User: The target is a disease resistance R13L4/SHOC-2-like LRR domain-containing protein from Poaceae.

Target sequence: MPLDQLPESRHFPQGLRELRLFADAIQQDPMPILEKLPCLVVLWLQGYNGRTMVCSAQGFPRLQELRLSFLSVEEWRMEVEAMPRLSRLMIFDFFNMKKLPEGLLHLPSLKELELVRMYYLDSEDDITWKKLEGKGCKVGH

Starting nanobody, numbered sequentially along the chain: QVQLQESGGGLVQPGGSLRLSCAASGSISNVNAMGWYRQPPGKQREWVATILTSGGTFYADSVKGRFAISRDNAKNTVYLQMNDLKPEDTAVYYCNASLGRFESWGQGTQVTVSS

Predicted starting complex, target first:
């Protein structure tokens, strides 16, 4: 059986700048743990089987690049002031998301959004997609 | 450069079982995941199940608990065990392999569930 949860944030190297976490059906939301890593700049997260994912205010304080792949997430909640420096977001193979989270519109540094194989999302007709383009975010498929 | 060959489709009564196979060959070292999709008559192709090379599995809600995806790494073959089949499962089933942005498709195998 794969592990049901990650270790607490303090058990990761606190100076860690880049993390590639290729999980194998994690059931617990990894973001509340990972977002506390104070120096993390690049995150690639794969293999989360829960339906909800939450990023807190002031979470991921230095994150600039986020890649998410093979996630069952249906609802991604982002508090205001989450990910203040995130500039590049890449989302591959989301199995259940039907529309982009409106929280993306509150990310102050977001410049690029790339979507590949969003199984139930019609990205060309998505309201959040259109609003991101209107704000000058480079949104690609 | 990845070639996929499906097999195992056929005609089955409701409540029955089938096992689909998808053998992968060619330049497979960079394949991240393999999976199954299906296209019901007159409908758009829809996702069914995915297995990562690391072993993690994901299922569409409509098949969860009834279908099981697995992989034989020695044979580079992915299986879809389909149990408790319903008429709604009637479709052409396609194997898919993904390599980041790119993907390869098999030719499909027909599954017909007829009462």
């Amino acid at each position: 059986m794969p592990l049901d949860q990650l270790p607490e944030s303090r058990h990761f190297p606190q100076g860690l700048r880049e993390l590639r976490l290729f999980a194998d059906a994690i059931q617990q939301d990894p973001m509340p743990i990972l977002e506390k890593l104070p120096c993390l700049v690049v995150l690639w997260l794969q293999g989360y089987n829960g339906r909800t994912m939450v990023c807190s205010a002031q979470g991921f304080p230095r994150l600039q690049e986020l890649r998410l792949s093979f996630l069952s997430v249906e609802e991604w909640r982002m508090e205001v002031e989450a990910m203040p420096r995130l500039s590049r977001l890449m989302i591959f193979d989301f199995f259940n998301m039907k529309k982009l989270p409106e929280g993306l519109l509150h990310l102050p540094s977001l410049k690029e959004l790339e979507l590949v194989r969003m199984y139930y999302l019609d990205s060309e007709d998505d309201i959040t997609w259109k609003k991101l383009e209107g704000k000058g975010c480079k949104v690609g498929h | 450069q990845v070639q996929l060959q499906e097999s195992g489709g056929g005609l089955v009564q409701p409540g029955g079982s089938l096992r689909l196979s998808c053998a992968a060959s060619g330049s497979i070292s960079n394949v991240n995941a393999m999976g199954w999709y299906r296209q019901p008559p007159g409908k758009q192709r829809e996702w069914v199940a995915t297995i990562l090379t690391s072993g993690g599995t994901f299922y569409a809600d409509s098949v969860k608990g009834r279908f099981a995806i697995s992989r034989d790494n020695a044979k580079n073959t992915v299986y879809l065990q389909m149990n408790d089949l319903k008429p709604e499962d009637t479709a052409v089933y396609y194997c898919n392999a993904s390599l980041g942005r790119f993907e390869s498709w098999g030719q499909g195998t027909q599954v017909t569930v007829s009462s």

Model: All structures and effects on binding here are computed predictions, not measurements.

User: What happens with Gly56→Glu in CDR2 together with Gly100→Arg in CDR3?

Model: The pair ranks far worse, so the starting design stays. Originally, the backbones of Gly56 and Gly100 hydrogen-bond to the target's Asp24 and Arg117, respectively. The variant has no reliable pose. Each substitution may bring like charges together, but their effects cannot be separated here.

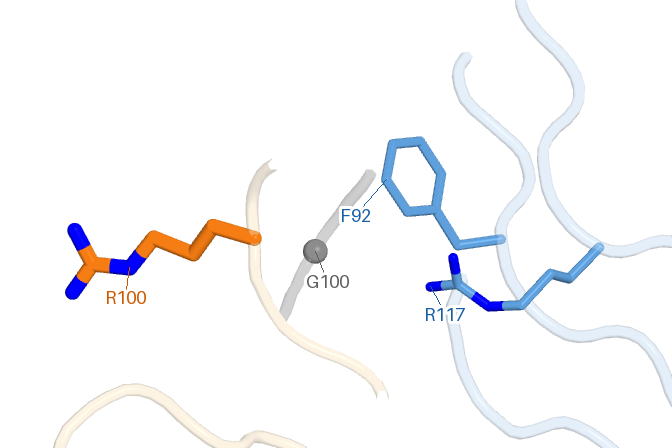
Gly100→Arg near Phe92 and Arg117, with the variant laid onto the earlier pose, the old side chain gray, the new one orange and target residues blue. Here and below, any dashes link polar atoms that lie close in one sampled model; only those that persist from model to model count as bonds in the text.

User: What about Ala33→Gly in CDR1?

Model: It is predicted to bind worse. Ala33 rests against the target's Phe70, which glycine hardly reaches, and the salt bridge from binder Asp61 to target Arg51 also disappears. The methyl group probably fills a small space beside the ring.

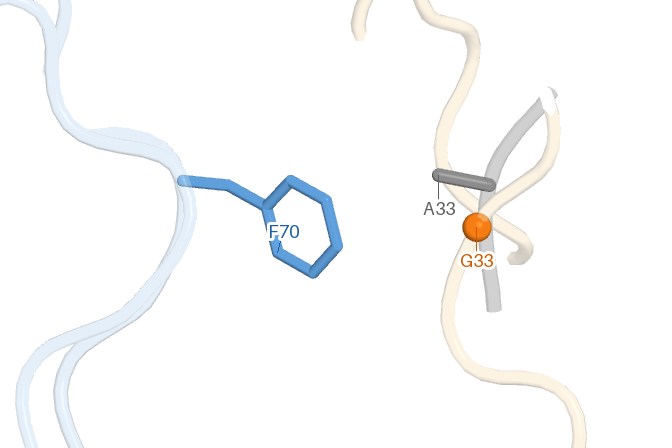
Ala33→Gly beside the target's Phe70.

User: And Ser54→Arg with Phe58→Tyr, both in CDR2?

Model: They rank about level with the start and are not kept. Arg54 replaces serine's hydrogen bond to target Asp24 with a salt bridge and leans on Phe22. Phe58 lies against the target's Gly47, Asn49, Phe70 and Phe95, whereas tyrosine keeps the Phe95 contact and hydrogen-bonds to Asn49. Framework contacts shift too, so gains and losses may cancel.

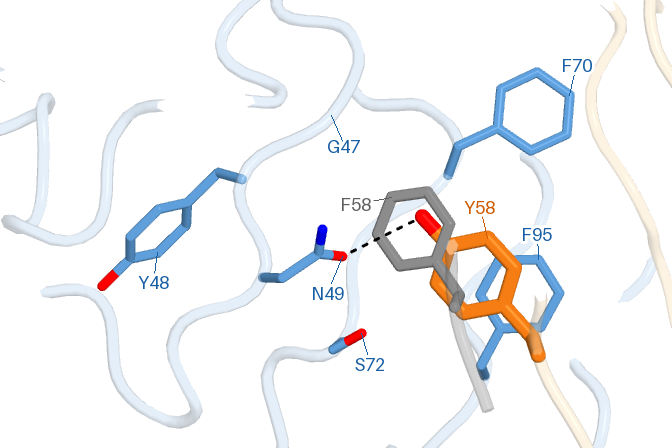
Phe58→Tyr among the target's Gly47, Asn49, Phe70 and Phe95.

User: How do Asn32→Glu in CDR1 and Ser98→Thr in CDR3 fare?

Model: The modelled interaction gets stronger, and this becomes the running best. Glu32 retains asparagine's contact with target Phe70 and adds a salt bridge to Arg67. Ser98 only grazes the target's Phe70 and Arg117, while threonine, with its extra methyl, settles against Arg117. Either substitution could contribute.

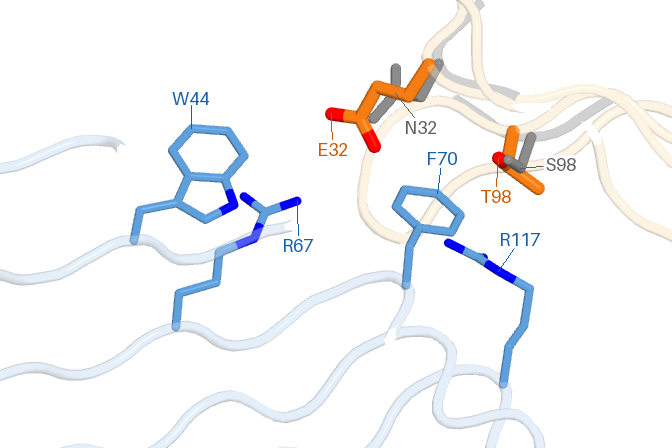
Asn32→Glu and Ser98→Thr with the target's Arg67, Phe70 and Arg117.

User: On that design, what does Ser54→Met do?

Model: The ranking is essentially unchanged, so serine stays. Methionine gives up the hydrogen bond to target Asp24 and lies against Phe22 instead, apparently an even exchange of polar for nonpolar contact.

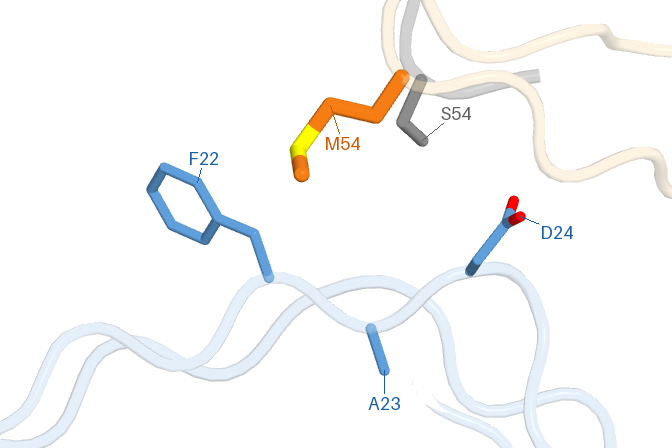
Ser54→Met near the target's Phe22, Ala23 and Asp24.

User: What comes of Ala33→Ile with Thr50→Met in CDR2?

Model: That design is far inferior by the score. In the running best, Ala33 touches target Phe70 and Thr50 touches Phe95, but the variant finds no dependable pose. Larger side chains may crowd this aromatic patch, though this step cannot show which is responsible.

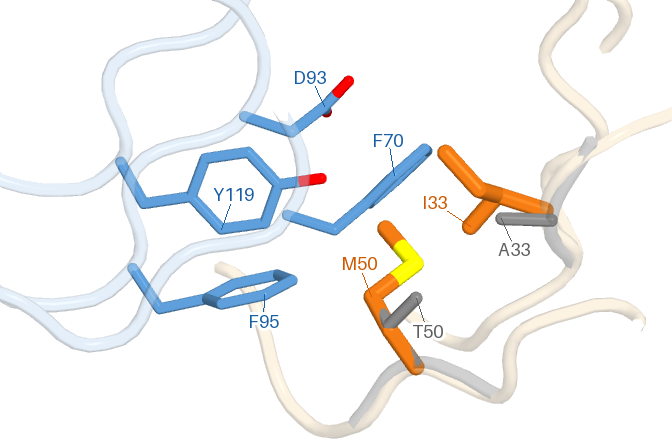
Ala33→Ile and Thr50→Met near the target's Phe70 and Phe95, with the variant laid onto the earlier pose.

User: How about Phe102→Tyr in CDR3?

Model: It ranks about the same and is not carried forward. Either ring only brushes the target's Arg117, so the added hydroxyl seems to have little to act on.

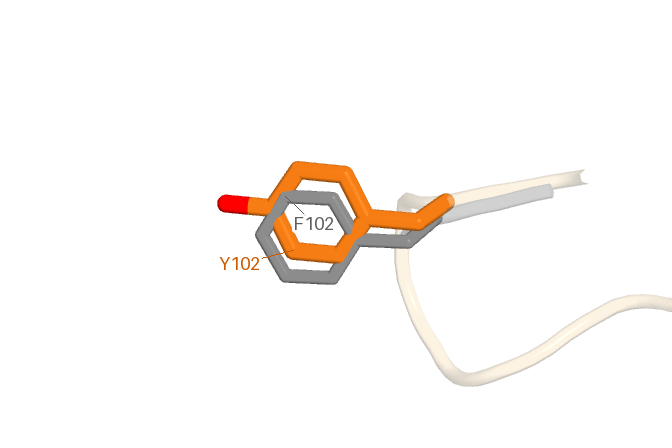
Phe102→Tyr, with no target residue close enough to be drawn.

User: What is the effect of Phe58→Ile?

Model: The modelled interaction gets weaker. In the running best, Phe58 spans the target's Ala25, Gly47, Asn49, Phe70 and Phe95. Isoleucine reaches only Phe95, and binder Gly56 loses its backbone hydrogen bond to Asp24. Hydrophobicity alone apparently cannot replace a broad, flat ring.

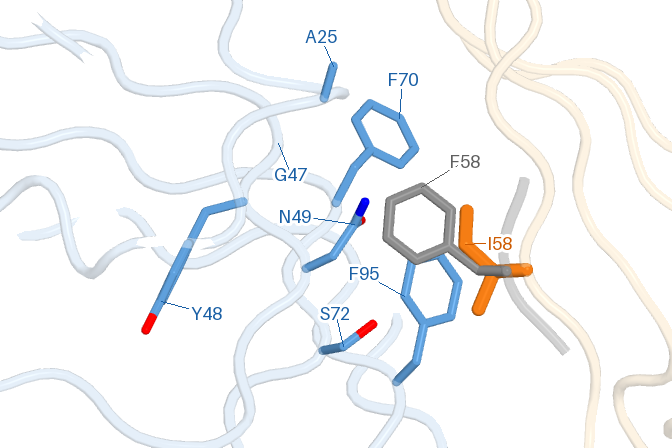
Phe58→Ile among the target's Ala25, Gly47, Asn49, Phe70 and Phe95.

User: And Ser54→Ala combined with Gly56→Glu?

Model: Together they rank lower. Both original residues hydrogen-bond to target Asp24; now Ala54 has no lasting contact, and Glu56 merely skims Asp24 and Asn49. Framework Tyr37 also lets go of target Tyr119. The missing hydroxyl or an acid next to Asp24 could each be costly.

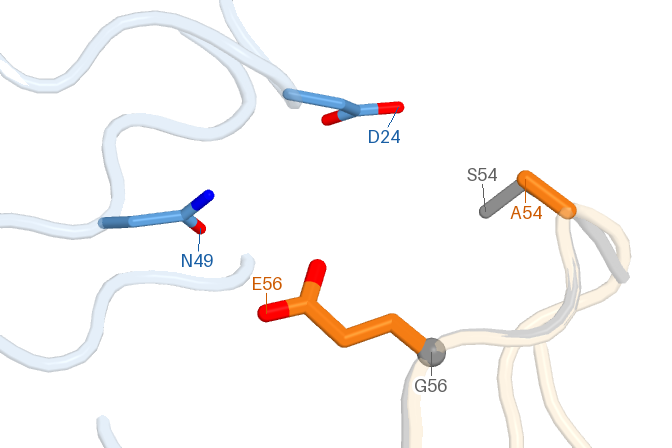
Ser54→Ala and Gly56→Glu near the target's Asp24 and Asn49, with the old binder laid onto the new pose.

User: Where does Phe58→Val land?

Model: It ranks worse than the running best. Like isoleucine, valine keeps only target Phe95 from the ring's partners. The binder also loses Gly56's bond to Asp24, Tyr37's packing against Tyr119 and Asp61's salt bridge with Arg51, suggesting that the ring helps seat the surrounding surface.

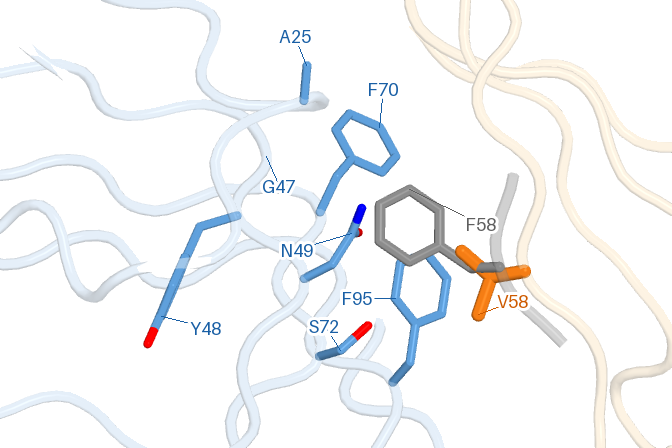
Phe58→Val with the target's Ala25, Gly47, Asn49, Phe70 and Phe95.

User: What about Ala33→Val alone?

Model: It is predicted to bind far worse. Alanine's contact with target Phe70 gives way to no trustworthy pose at all. Since glycine also ranks lower, the space seems to fit a methyl group and little more. Crowding here could also account for the earlier isoleucine result.

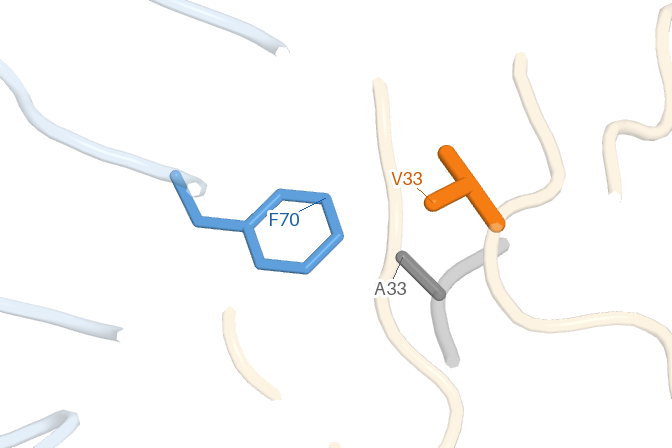
Ala33→Val beside the target's Phe70.

User: How does Ser54→Gln do with Arg101→Met in CDR3?

Model: By the score it is a near tie, and neither is kept. Gln54 trades the hydrogen bond to target Asp24 for faint contacts around it. Met101 preserves arginine's packing against target Phe92, shedding both a salt bridge with Glu114 and a like-charge approach to Arg88. Those two changes may offset each other.

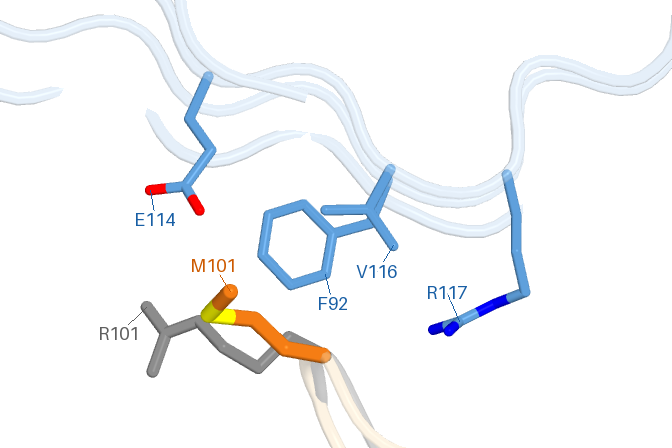
Arg101→Met near the target's Phe92, Glu114, Val116 and Arg117.

User: What does Thr53→Ser in CDR2 change?

Model: It ranks higher, so Ser53 joins Glu32 and Thr98 in the running best. Neither threonine nor serine makes a persistent contact with the target, so the contacts do not explain the gain. An effect on the loop's shape is only a guess.

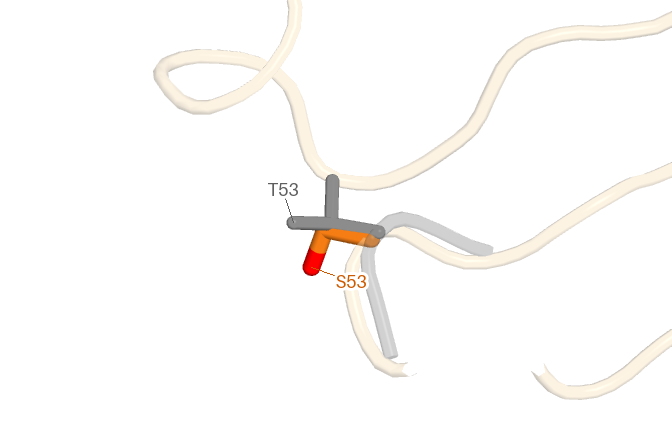
Thr53→Ser, with no target residue near enough to be drawn.

User: From there, what happens with Phe58→Lys?

Model: The predicted binding is worse. Lysine hydrogen-bonds to the target's Asn49 and Gly47 backbone and still touches Phe95. However, the ring's contacts with Ala25 and Phe70 go, as does binder Gly56's bond to Asp24. The new polar bonds seem a poor return for the lost packing.

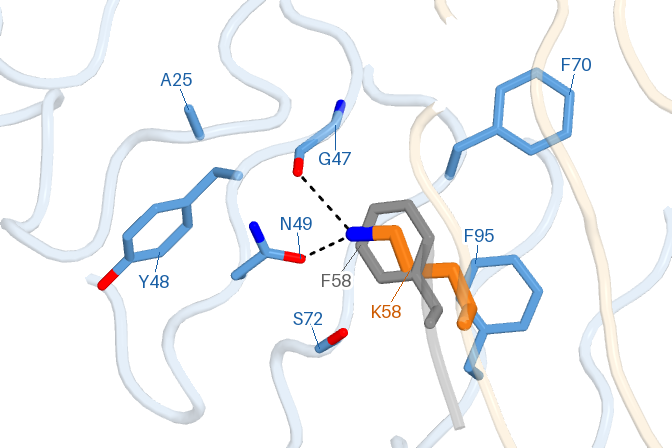
Phe58→Lys among the target's Ala25, Gly47, Asn49, Phe70 and Phe95.

User: And Leu52→Ile in CDR2?

Model: Isoleucine is inferior by the score. Both isomers touch target Phe70, but binder Phe58 loses contact with Ala25, while binder Glu103 gains a salt bridge to Arg117. Branching closer to the backbone may disturb the local fit, though the contacts give only weak evidence.

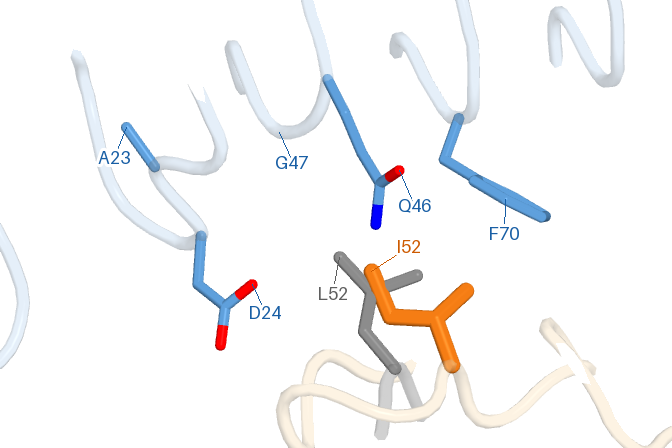
Leu52→Ile near the target's Asp24, Gln46 and Phe70.

User: What about Leu52→Tyr?

Model: The modelled interaction weakens, so leucine stays. Tyrosine keeps the contact with target Phe70, lies against Gln46 and hydrogen-bonds to Asp24 and Gln46. Although new contacts also form with the target's Tyr120 and Arg117, binder Tyr37 loses Tyr119 and Gly56 loses its bond to Asp24. The larger ring may push the binder out of its preferred seat.

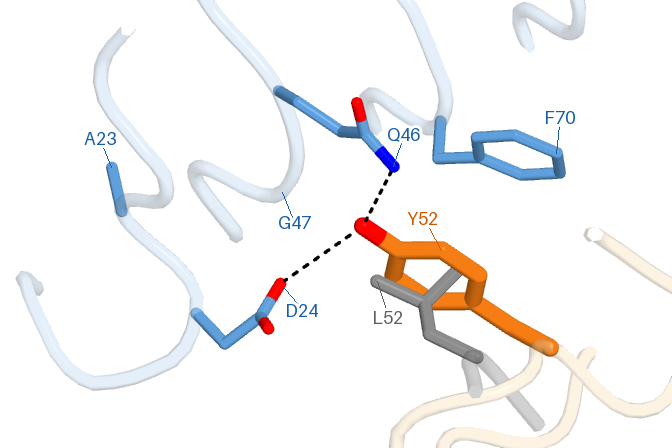
Leu52→Tyr with the target's Asp24, Gln46 and Phe70.

User: How does Ser54→Thr compare?

Model: It is predicted to bind better and becomes the running best. In place of serine's hydrogen bond to target Asp24, threonine bonds to the Ala23 backbone and nestles against Phe22 and Asp24, though binder Gly56 loses its bond to Asp24. Methionine reaches Phe22 without any gain, so the advantage probably lies in combining compact packing with a hydroxyl.

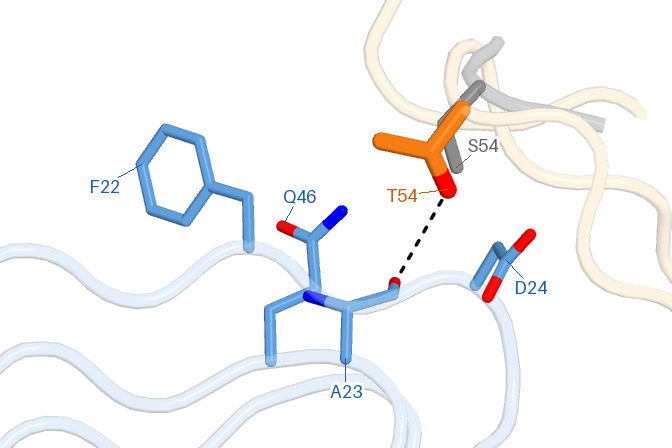
Ser54→Thr near the target's Phe22, Ala23 and Asp24.

User: What does Glu32→Gln do?

Model: It ranks lower, and glutamate is retained. Glutamine still touches target Phe70 but cannot form the salt bridge with Arg67, and binder Thr54 loses its packing against Asp24. Because the two side chains are so alike in size, this points to the value of the negative charge.

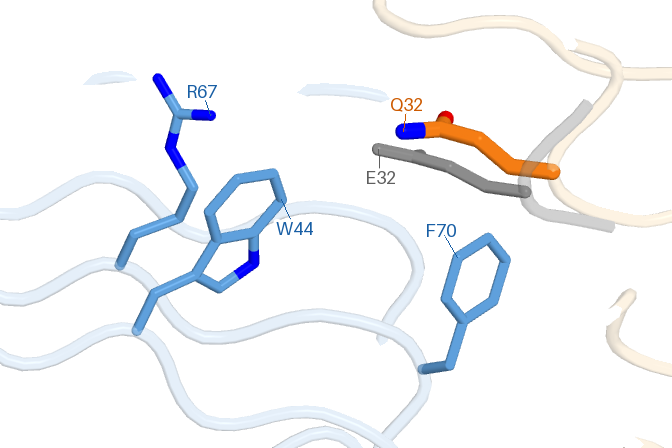
Glu32→Gln with the target's Trp44, Arg67 and Phe70.

User: Which design is best overall, and what does this target want from a binder?

Model: The best carries Asn32→Glu, Thr53→Ser, Ser54→Thr and Ser98→Thr. It ranks far higher than the start, with a confidently predicted interface.

Final sequence: QVQLQESGGGLVQPGGSLRLSCAASGSISNVEAMGWYRQPPGKQREWVATILSTGGTFYADSVKGRFAISRDNAKNTVYLQMNDLKPEDTAVYYCNATLGRFESWGQGTQVTVSS

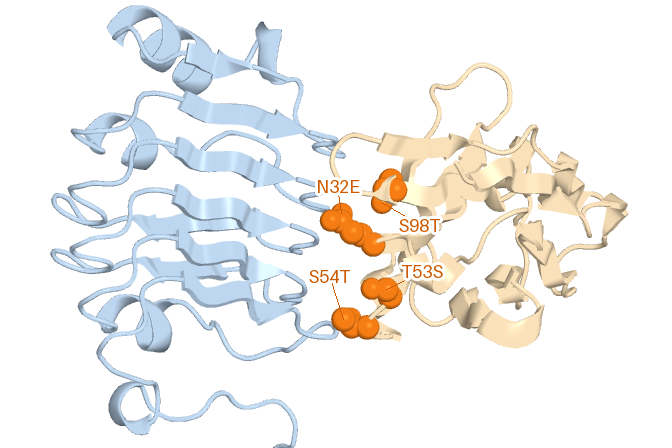
The whole final complex, with the target pale blue, the binder pale orange and the side chains that differ from the start as orange spheres.

The predictions favor a close fit around the target's Phe70 and Phe95. On the binder, that means alanine at 33, leucine at 52 and a broad ring at 58, where phenylalanine is kept and tyrosine holds level in a paired substitution. Thr50 and framework Trp47 also cover Phe95, while Trp47 and Tyr37 meet target Tyr119, although the framework residues are never varied.

Around that core, they favor an acid at binder position 32 facing target Arg67, threonine at 54 against the loop from Phe22 to Asp24, and serine at 53 for reasons that remain unclear. In CDR3, Thr98 and the Gly100 backbone meet target Arg117, though Thr98's own benefit is never isolated. Binder positions 101 and 102 appear more tolerant.

The predictions argue against shrinking or enlarging Ala33, replacing Phe58 with an aliphatic or basic residue, putting isoleucine or tyrosine at 52, and neutralizing Glu32. Glutamate at 56 is also suspect, since both pairs containing it rank lower. Extra hydrogen bonds are not favored when they come at the cost of the existing fit.